# Design review: a nanobody against the toxin RelE

Target, the bacterial addiction module toxin RelE: MTLPKKEDYIFYQGEKFQVEFYFTKTGKMPAKEYLEKESLDVQVKLAALVKYIADYGRLYDITKFRKVDSRDNIFEFKPVNHRFFSFFYKGRKIIITNAYMKKSQKVSKGDLEKARNMKKAYADRIKGGIYYEKN

Starting nanobody: QWQLVESGGGLVQAGGSLRLSCTASGFTFSRYYMGWYRQTAGNEREWVALINNPGNAIYADSVKGRFTISRDNAKNTVYLQMNSLKPEDTAVYYCTAARGITILSGRAYWGQGTPVTVSS

A model of the two together, with the target as the first chain:
Amino acid sequence: MTLPKKEDYIFYQGEKFQVEFYFTKTGKMPAKEYLEKESLDVQVKLAALVKYIADYGRLYDITKFRKVDSRDNIFEFKPVNHRFFSFFYKGRKIIITNAYMKKSQKVSKGDLEKARNMKKAYADRIKGGIYYEKN
Amino acid sequence: QWQLVESGGGLVQAGGSLRLSCTASGFTFSRYYMGWYRQTAGNEREWVALINNPGNAIYADSVKGRFTISRDNAKNTVYLQMNSLKPEDTAVYYCTAARGITILSGRAYWGQGTPVTVSS
């Protein structure tokens, strides 16, 4: 198994944050895979939101980006009717975990739980020194 | 070594048309998203258009309805047809290539650029 390289998982390097796609132990990137199956309109709109928050450090408009889980500090990007879960991490990073298509006003609890699990997995793998490729 | 070579830039009167070409080598062209950015003096590079491997295209709002991106995988070439040109379209135009979504973040191969001047 080989871990993804920087050109694969780094979405955007902004003035305030680097935005990355989370990758599993086998190198899969759930949010990136979801995004690449979507229309170019969704892709461009997410890229615009990512660029804005990464350069300016905040995105005021809660219809586009907001915290959805205060206990684990999970946030969502809201391009059109899609939701991309994310979290902030030390070292000026934003990690995008997974995504779903919104079908109701309620947050998908199953998808939110996946995001919490990915955040924990990321933190554990960072602590173990096994997430990013050395050298 | 990969290479992107733009051509077709020049001077044109407002309301006129220009067609830019970019020929690629050193990578599997049909697997790459292709795109165009532009840069005016003193400003950041601005995304203009992109076309993915199946051939679906999307445009910046400022060029919608006036510009058309297309690709010819047999010739390893991407085109930008620019119609109804305005002085505001004056810029250096850059061809870009990436394996996917990172083309939108600028993490891409970049050509050297071809200048376009639109006079009033």

The site on RelE has a helical face, which includes Leu35, Leu40, Gln43, Val44, Ala47 and Lys51, and a neighboring strand bearing Phe11 and Tyr12. In the starting nanobody, CDR2 and framework residue Trp47 sit over the target's Leu40 and Val44, while CDR3 spans the helical face and the strand. Numbering is sequential along each chain and follows no antibody scheme.

Every structure here, like every gain, loss or unchanged result, is a computational estimate rather than a measurement. Each variant is built on and compared with the incumbent, the best design up to that point.

## CDR2 and CDR3 over the helical face

The first variant combines Y33F in CDR1 with I58G in CDR2. Tyr33 only grazes the target's Glu36, Leu40 and Gln43, whereas Ile58 rests against Leu40, Asp41 and Val44. Predicted binding is about the same, and the starting design remains the incumbent. Phe33 brushes Gln43, Gly58 hardly reaches Leu40, and the binder's Asn52 comes off Leu40, suggesting that this design depends little on bulk at position 58.

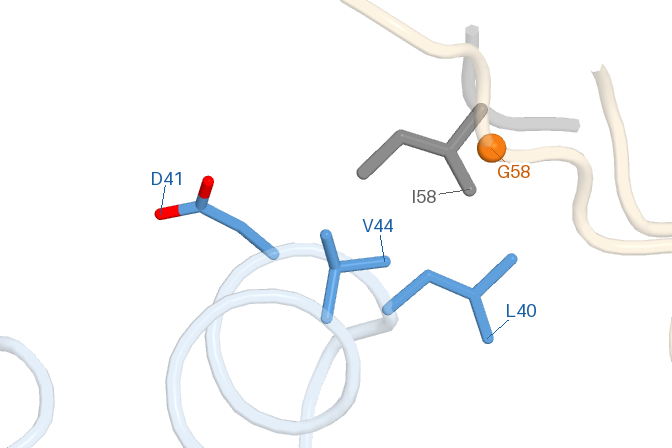
I58G beside RelE's Leu40, Asp41 and Val44, with the old side chain in gray, the new residue in orange and target residues in blue. The close-ups each come from a single predicted structure, whose polar contacts are dashed; the text follows the consensus of the predictions, so the two can differ.

I58R replaces the same isoleucine, together with R99F in CDR3, where Arg99 makes glancing contact with the target's Asp8. The pair is predicted to diminish binding sharply and is dropped. No reliable model of the complex emerges. A long, charged side chain may be a poor fit over Leu40 and Val44, but R99F could equally be responsible.

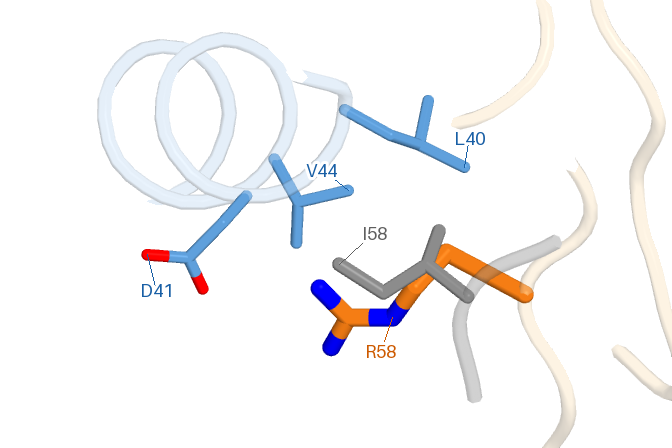
I58R with RelE's Leu40, Asp41 and Val44.

Next come N56V and I101W. Asn56 lies at the fringe of the target's Leu40, and Ile101 nestles among Phe11, Leu35 and Gln43. This variant comes out far behind in the prediction. Its placement on RelE is too uncertain to read contacts from; tryptophan may overfill the space at position 101, though the two edits are not separated.

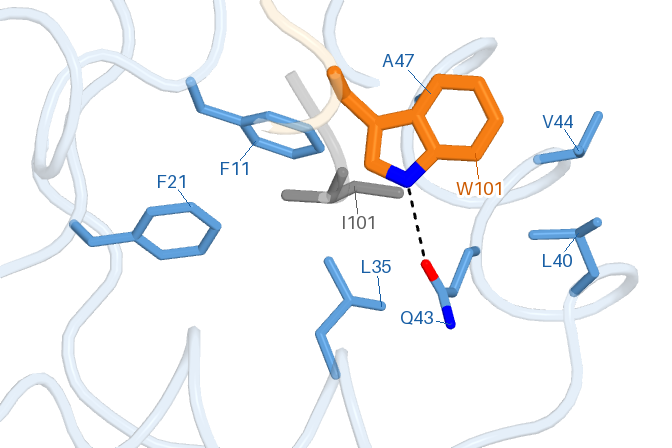
I101W among RelE residues including Phe11, Leu35 and Gln43.

## The strand and the Leu40 patch

S105F is a single edit in CDR3, where Ser105 hydrogen-bonds to the backbone of the target's Phe11 and lies against Phe11 and Tyr12. It is predicted to boost binding greatly, and the variant becomes the incumbent. Phe105 keeps both aromatic neighbors and extends to Ala47 and Lys51. The binder's Arg107 takes over the bond to the Phe11 backbone and Thr102 settles against Phe11, while Ile101, Leu104 and Arg107 lose their packing with the target's Leu35, Ala47 and Ile10, respectively. The ring probably buries nonpolar surface between strand and helix that serine cannot cover.

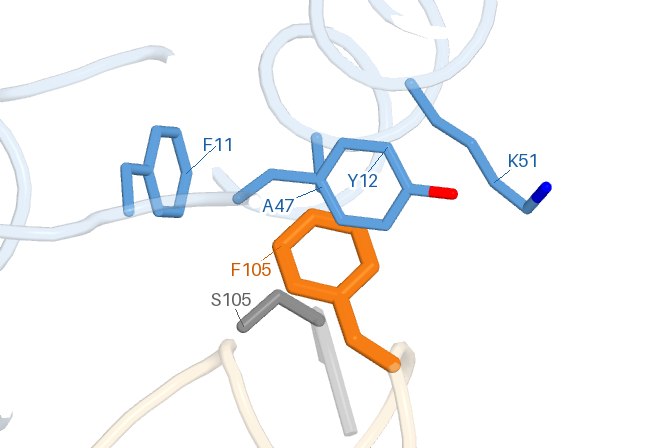
S105F with RelE's Phe11, Tyr12, Ala47 and Lys51.

Y33R and L50I are made together. In the incumbent, Tyr33 both leans on and hydrogen-bonds to the target's Gln43, and Leu50 covers Leu40. The combination is computed to be strongly unfavorable. Arg33 retains the hydrogen bond without the packing, and Ile50 scarcely meets Leu40. The binder's Asn52 also leaves Leu40, and Thr102 and Arg107 lose their hold on Phe11, although Ile101 regains Leu35. Looser packing is the likely cost, with neither edit singled out.

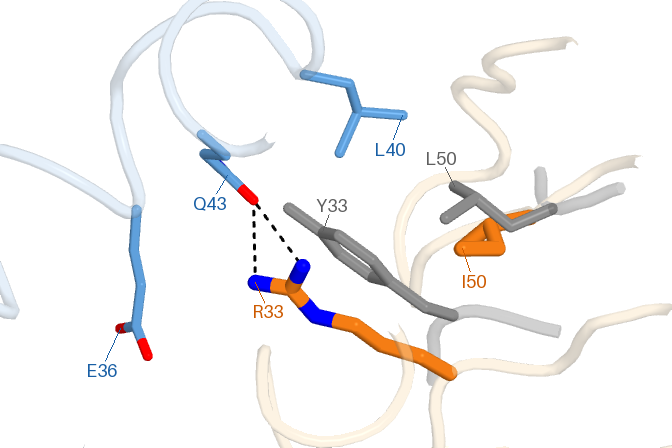
Y33R and L50I near RelE's Glu36, Leu40 and Gln43.

I58A and T102V alter residues that touch the target's Leu40 and Phe11, respectively. This variant is predicted to bind better, so both edits join S105F in the incumbent. Ala58 and Val102 keep the same partners, and the binder's Asn52 loses Leu40, so the contacts do not explain the gain. Valine resembles threonine in shape but lacks its hydroxyl, which may suit an aromatic neighbor, though the benefit could come from either edit.

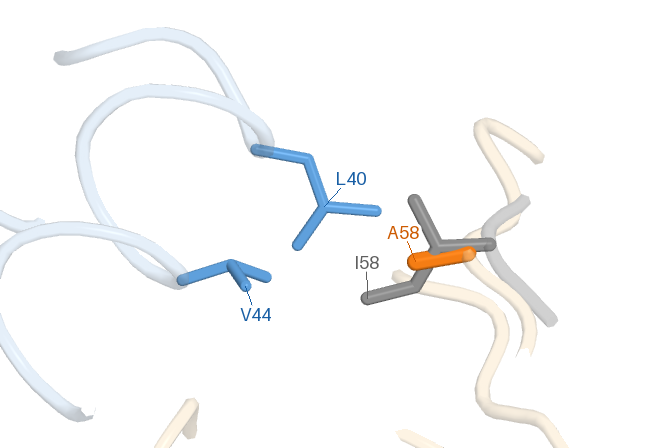
I58A beside RelE's Leu40 and Val44.

N56E and V102D introduce acids where Asn56 skims the target's Leu40 and Val102 sits on Phe11. Together they are expected to reduce affinity substantially, and the incumbent stands. Glu56 lies along Ser39 and Leu40 and hydrogen-bonds to the Leu40 backbone, while Asp102 leaves Phe11 for a faint contact with Glu7. Packing is gained elsewhere, but Ile101 loses the target's Val44 and Arg107 its bond to the Glu7 backbone. The disturbance in CDR3 may outweigh the new contacts in this particular combination.

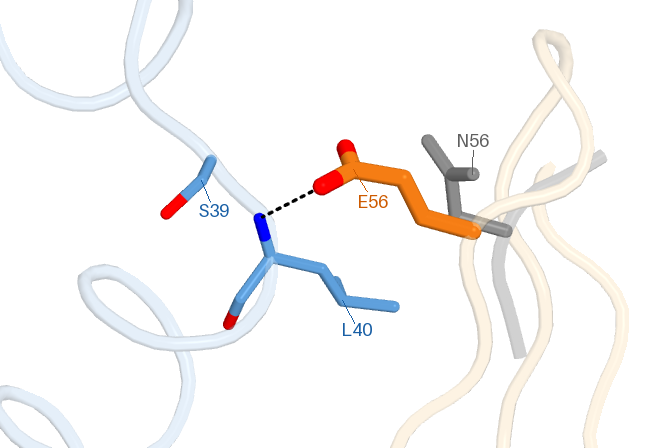
N56E alongside RelE's Ser39 and Leu40.

## The CDR2 rim

P54K and A57T lie at the periphery: Pro54 has no lasting contact with RelE, and Ala57 just reaches its Leu40. The prediction is essentially level, and the pair is not adopted. Lys54 stays clear of the target and Thr57 remains marginal, which probably explains the result, even though the binder's Asn56 closes on Leu40.

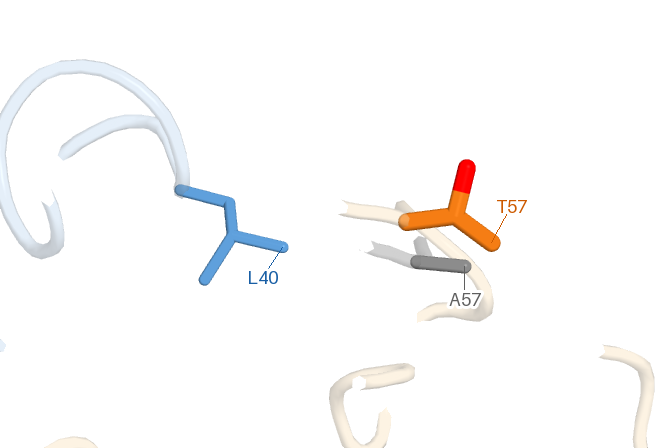
A57T next to RelE's Leu40.

P54K alone replaces the same unengaged proline. Its computed effect is neutral, leaving the incumbent in place. Asn56 again moves against the target's Leu40, but the lysine finds no stable partner and presumably stays in solvent.

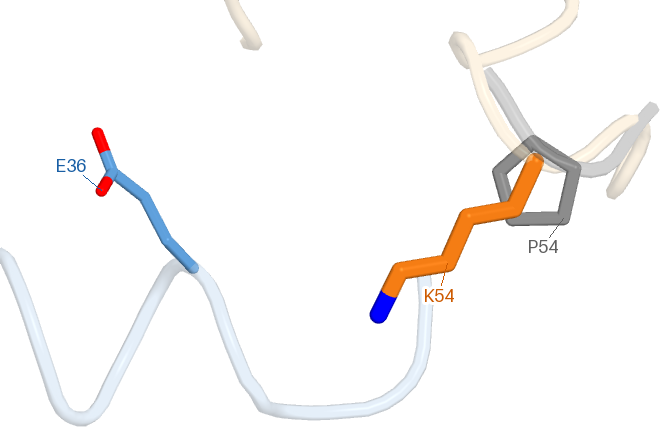
P54K with RelE's Glu36.

## CDR3 between strand and helix

I101F and R107Y put aromatic rings into CDR3. Ile101 now contacts the target's Phe11, Gln43 and Val44, and Arg107 hydrogen-bonds to the backbone of Glu7 and Ile10. The variant is predicted to bind much worse. Phe101 spreads to Phe21, Leu35 and Glu36 but gives up Val44; Tyr107 only brushes Phe11, Tyr12 and Gln13; and the binder's Val102 comes off Phe11. The larger ring's reach apparently does not make up for altered packing and lost backbone bonds.

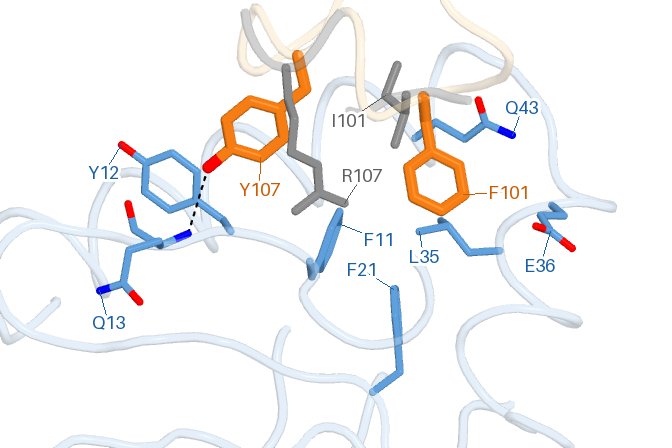
I101F and R107Y with RelE residues including Phe11, Tyr12, Phe21, Leu35 and Gln43.

L104W and F105R change adjacent residues: Leu104 touches the target's Val44, and Phe105 touches Phe11, Tyr12 and Ala47. The prediction puts this pair far behind. The nanobody shifts, with Trp104 taking up Tyr12, Ala47 and Lys51 and Arg105 left without a consistent partner. Despite some new packing elsewhere, Val102 loses the target's Phe11, and Arg107 its bonds to Glu7 and Ile10. Tryptophan seems to occupy the vacated aromatic site at the expense of the loop's fit along the strand.

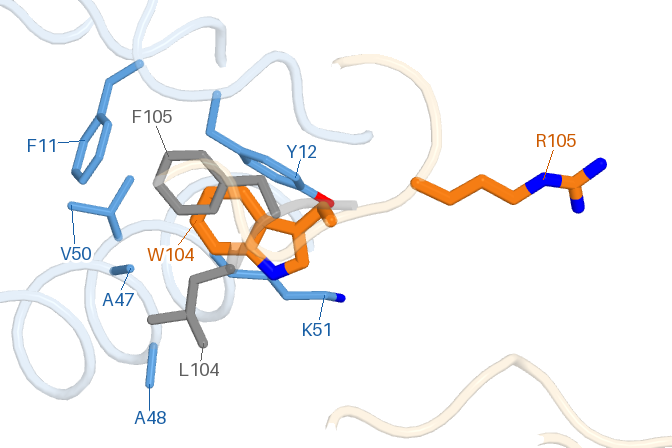
L104W and F105R near RelE's Phe11, Tyr12, Ala47 and Lys51, with the old binder laid onto the new pose.

I101L swaps the isoleucine between the target's Phe11, Gln43 and Val44 for its isomer. This edit is predicted to diminish binding severely. Leu101 retains only Gln43, and the loss spreads: Tyr33 no longer bonds to the target's Gln43, Val102 leaves Phe11, and Arg107 releases Glu7. Since size and hydrophobicity hardly change, the position probably depends on the shape of isoleucine, which branches close to the backbone.

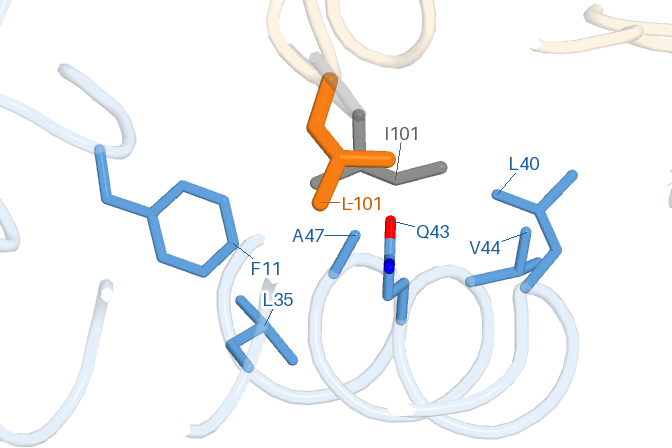
I101L among RelE residues including Phe11, Gln43 and Val44.

A58E and F105A replace the alanine on the target's Leu40 and the ring on Phe11, Tyr12 and Ala47. A large reduction in affinity is expected. Glu58 reaches Leu40, Asp41 and Val44, bringing its negative charge close to that of Asp41. Ala105 still meets the strand but falls short of Ala47. The binder's Leu104 picks up Ala47 and a bond to Lys51, while Ile101 loses Val44 and Val102 loses Phe11. Charge repulsion and the missing ring are both plausible causes.

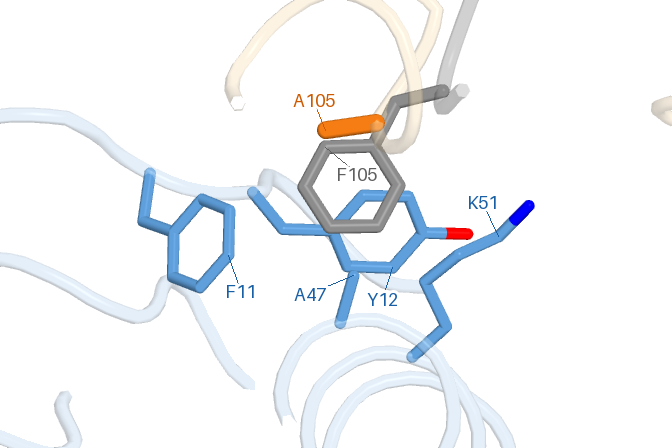
F105A with RelE's Phe11, Tyr12, Ala47 and Lys51.

L50F and F105L exchange leucine and phenylalanine between two sites, Leu50 on the target's Leu40 and Phe105 on Phe11, Tyr12 and Ala47. The exchange is computed to be highly unfavorable, and the incumbent is kept. Both new residues retain the old partners, with Phe50 adding Val44 and Leu105 adding Lys51, so the contacts do not account for the loss. Crowding at position 50 or the absence of a flat ring at 105 might.

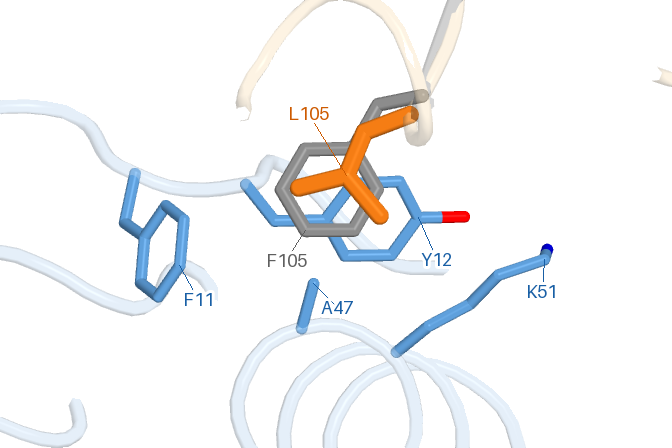
F105L against RelE's Phe11, Tyr12, Ala47 and Lys51.

## The edges of the site

A57T is paired with V102D; Ala57 grazes the target's Leu40, and Val102 rests on Phe11. Predicted affinity changes little, and neither edit is carried forward. Thr57 stays peripheral, and Asp102 only approaches Glu7. Ile101 loses the target's Val44 and Arg107 its bonds to Glu7 and Ile10, but Tyr33 gains Leu40, and Trp47 and Ala58 gain Val44, which may compensate. The steep predicted loss with N56E and V102D therefore cannot simply be assigned to Asp102.

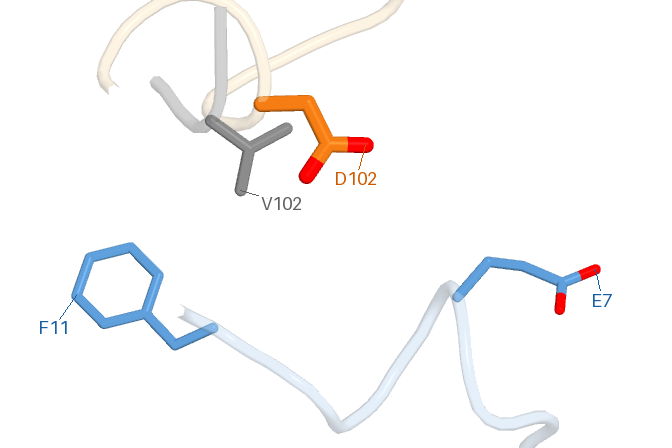
V102D near RelE's Glu7 and Phe11.

P54K and N56E are combined, replacing a proline that stands clear of RelE and an asparagine at the edge of its Leu40. The pair is expected to enhance affinity and enters the incumbent. Glu56 lies against Leu40 and hydrogen-bonds to its backbone, while Lys54 lightly contacts Glu36, Lys37 and Glu38. Because P54K alone is computed to be neutral, Glu56 appears to supply the gain when Lys54 is present. The lysine may help by balancing the added charge near the target's acidic residues.

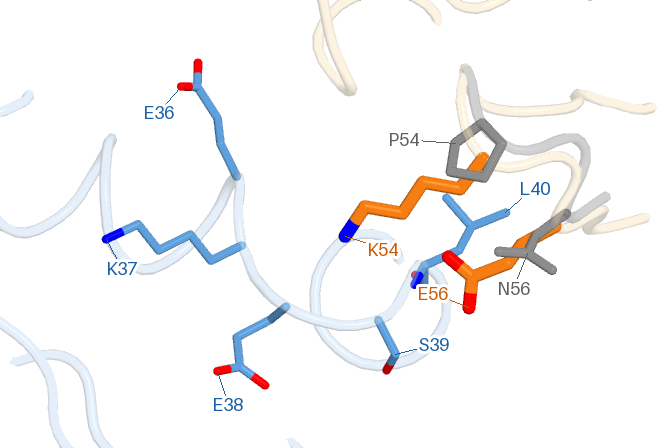
N56E and P54K along the RelE stretch from Glu36 to Leu40.

A57T is made by itself, at an alanine that still only skims the target's Leu40. The variant comes out even in the prediction and is not retained. Thr57 is just as loosely engaged, so its extra atoms probably have little to interact with.

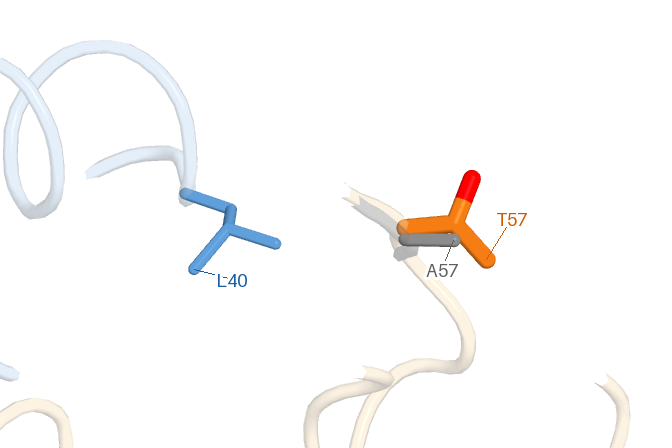
A57T beside RelE's Leu40.

## The whole interface

The best design carries P54K, N56E, I58A, T102V and S105F. It is predicted to bind far better than the start, and its interface is modelled with confidence.

Its sequence: QWQLVESGGGLVQAGGSLRLSCTASGFTFSRYYMGWYRQTAGNEREWVALINNKGEAAYADSVKGRFTISRDNAKNTVYLQMNSLKPEDTAVYYCTAARGIVILFGRAYWGQGTPVTVSS

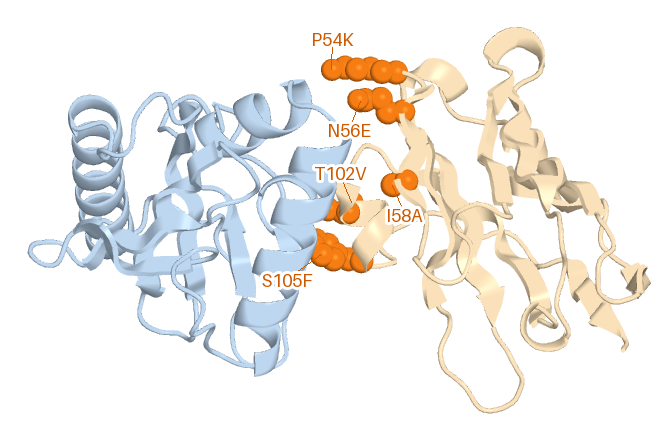
The final complex, with RelE in pale blue, the nanobody in pale orange and side chains that differ from the start as orange spheres.

The predictions favor a binder whose CDR3 bridges RelE's strand and helical face with closely fitted nonpolar side chains. Single edits give the firmest evidence: isoleucine at 101, against the target's Phe11, Gln43 and Val44, and phenylalanine at 105, against Phe11, Tyr12 and Ala47. With support only from paired edits, the predictions also favor keeping Leu104 on the target's Val44, Tyr33 on Gln43, and Arg107 donating hydrogen bonds to the backbone of Glu7, Ile10 and Phe11. Val102 adds contact with Phe11 but appears less essential.

Around the target's Leu40, the favored arrangement is leucine at 50, a small uncharged residue at 58, and Glu56 bonding to the backbone with Lys54 nearby. Position 57 accepts alanine or threonine. The predictions argue against leucine at 101 and, less directly, against aromatic rings there, replacing Phe105, or placing either charge at 58. Extra contacts alone are a poor guide, since a variant can touch more of RelE and still be predicted to bind much worse.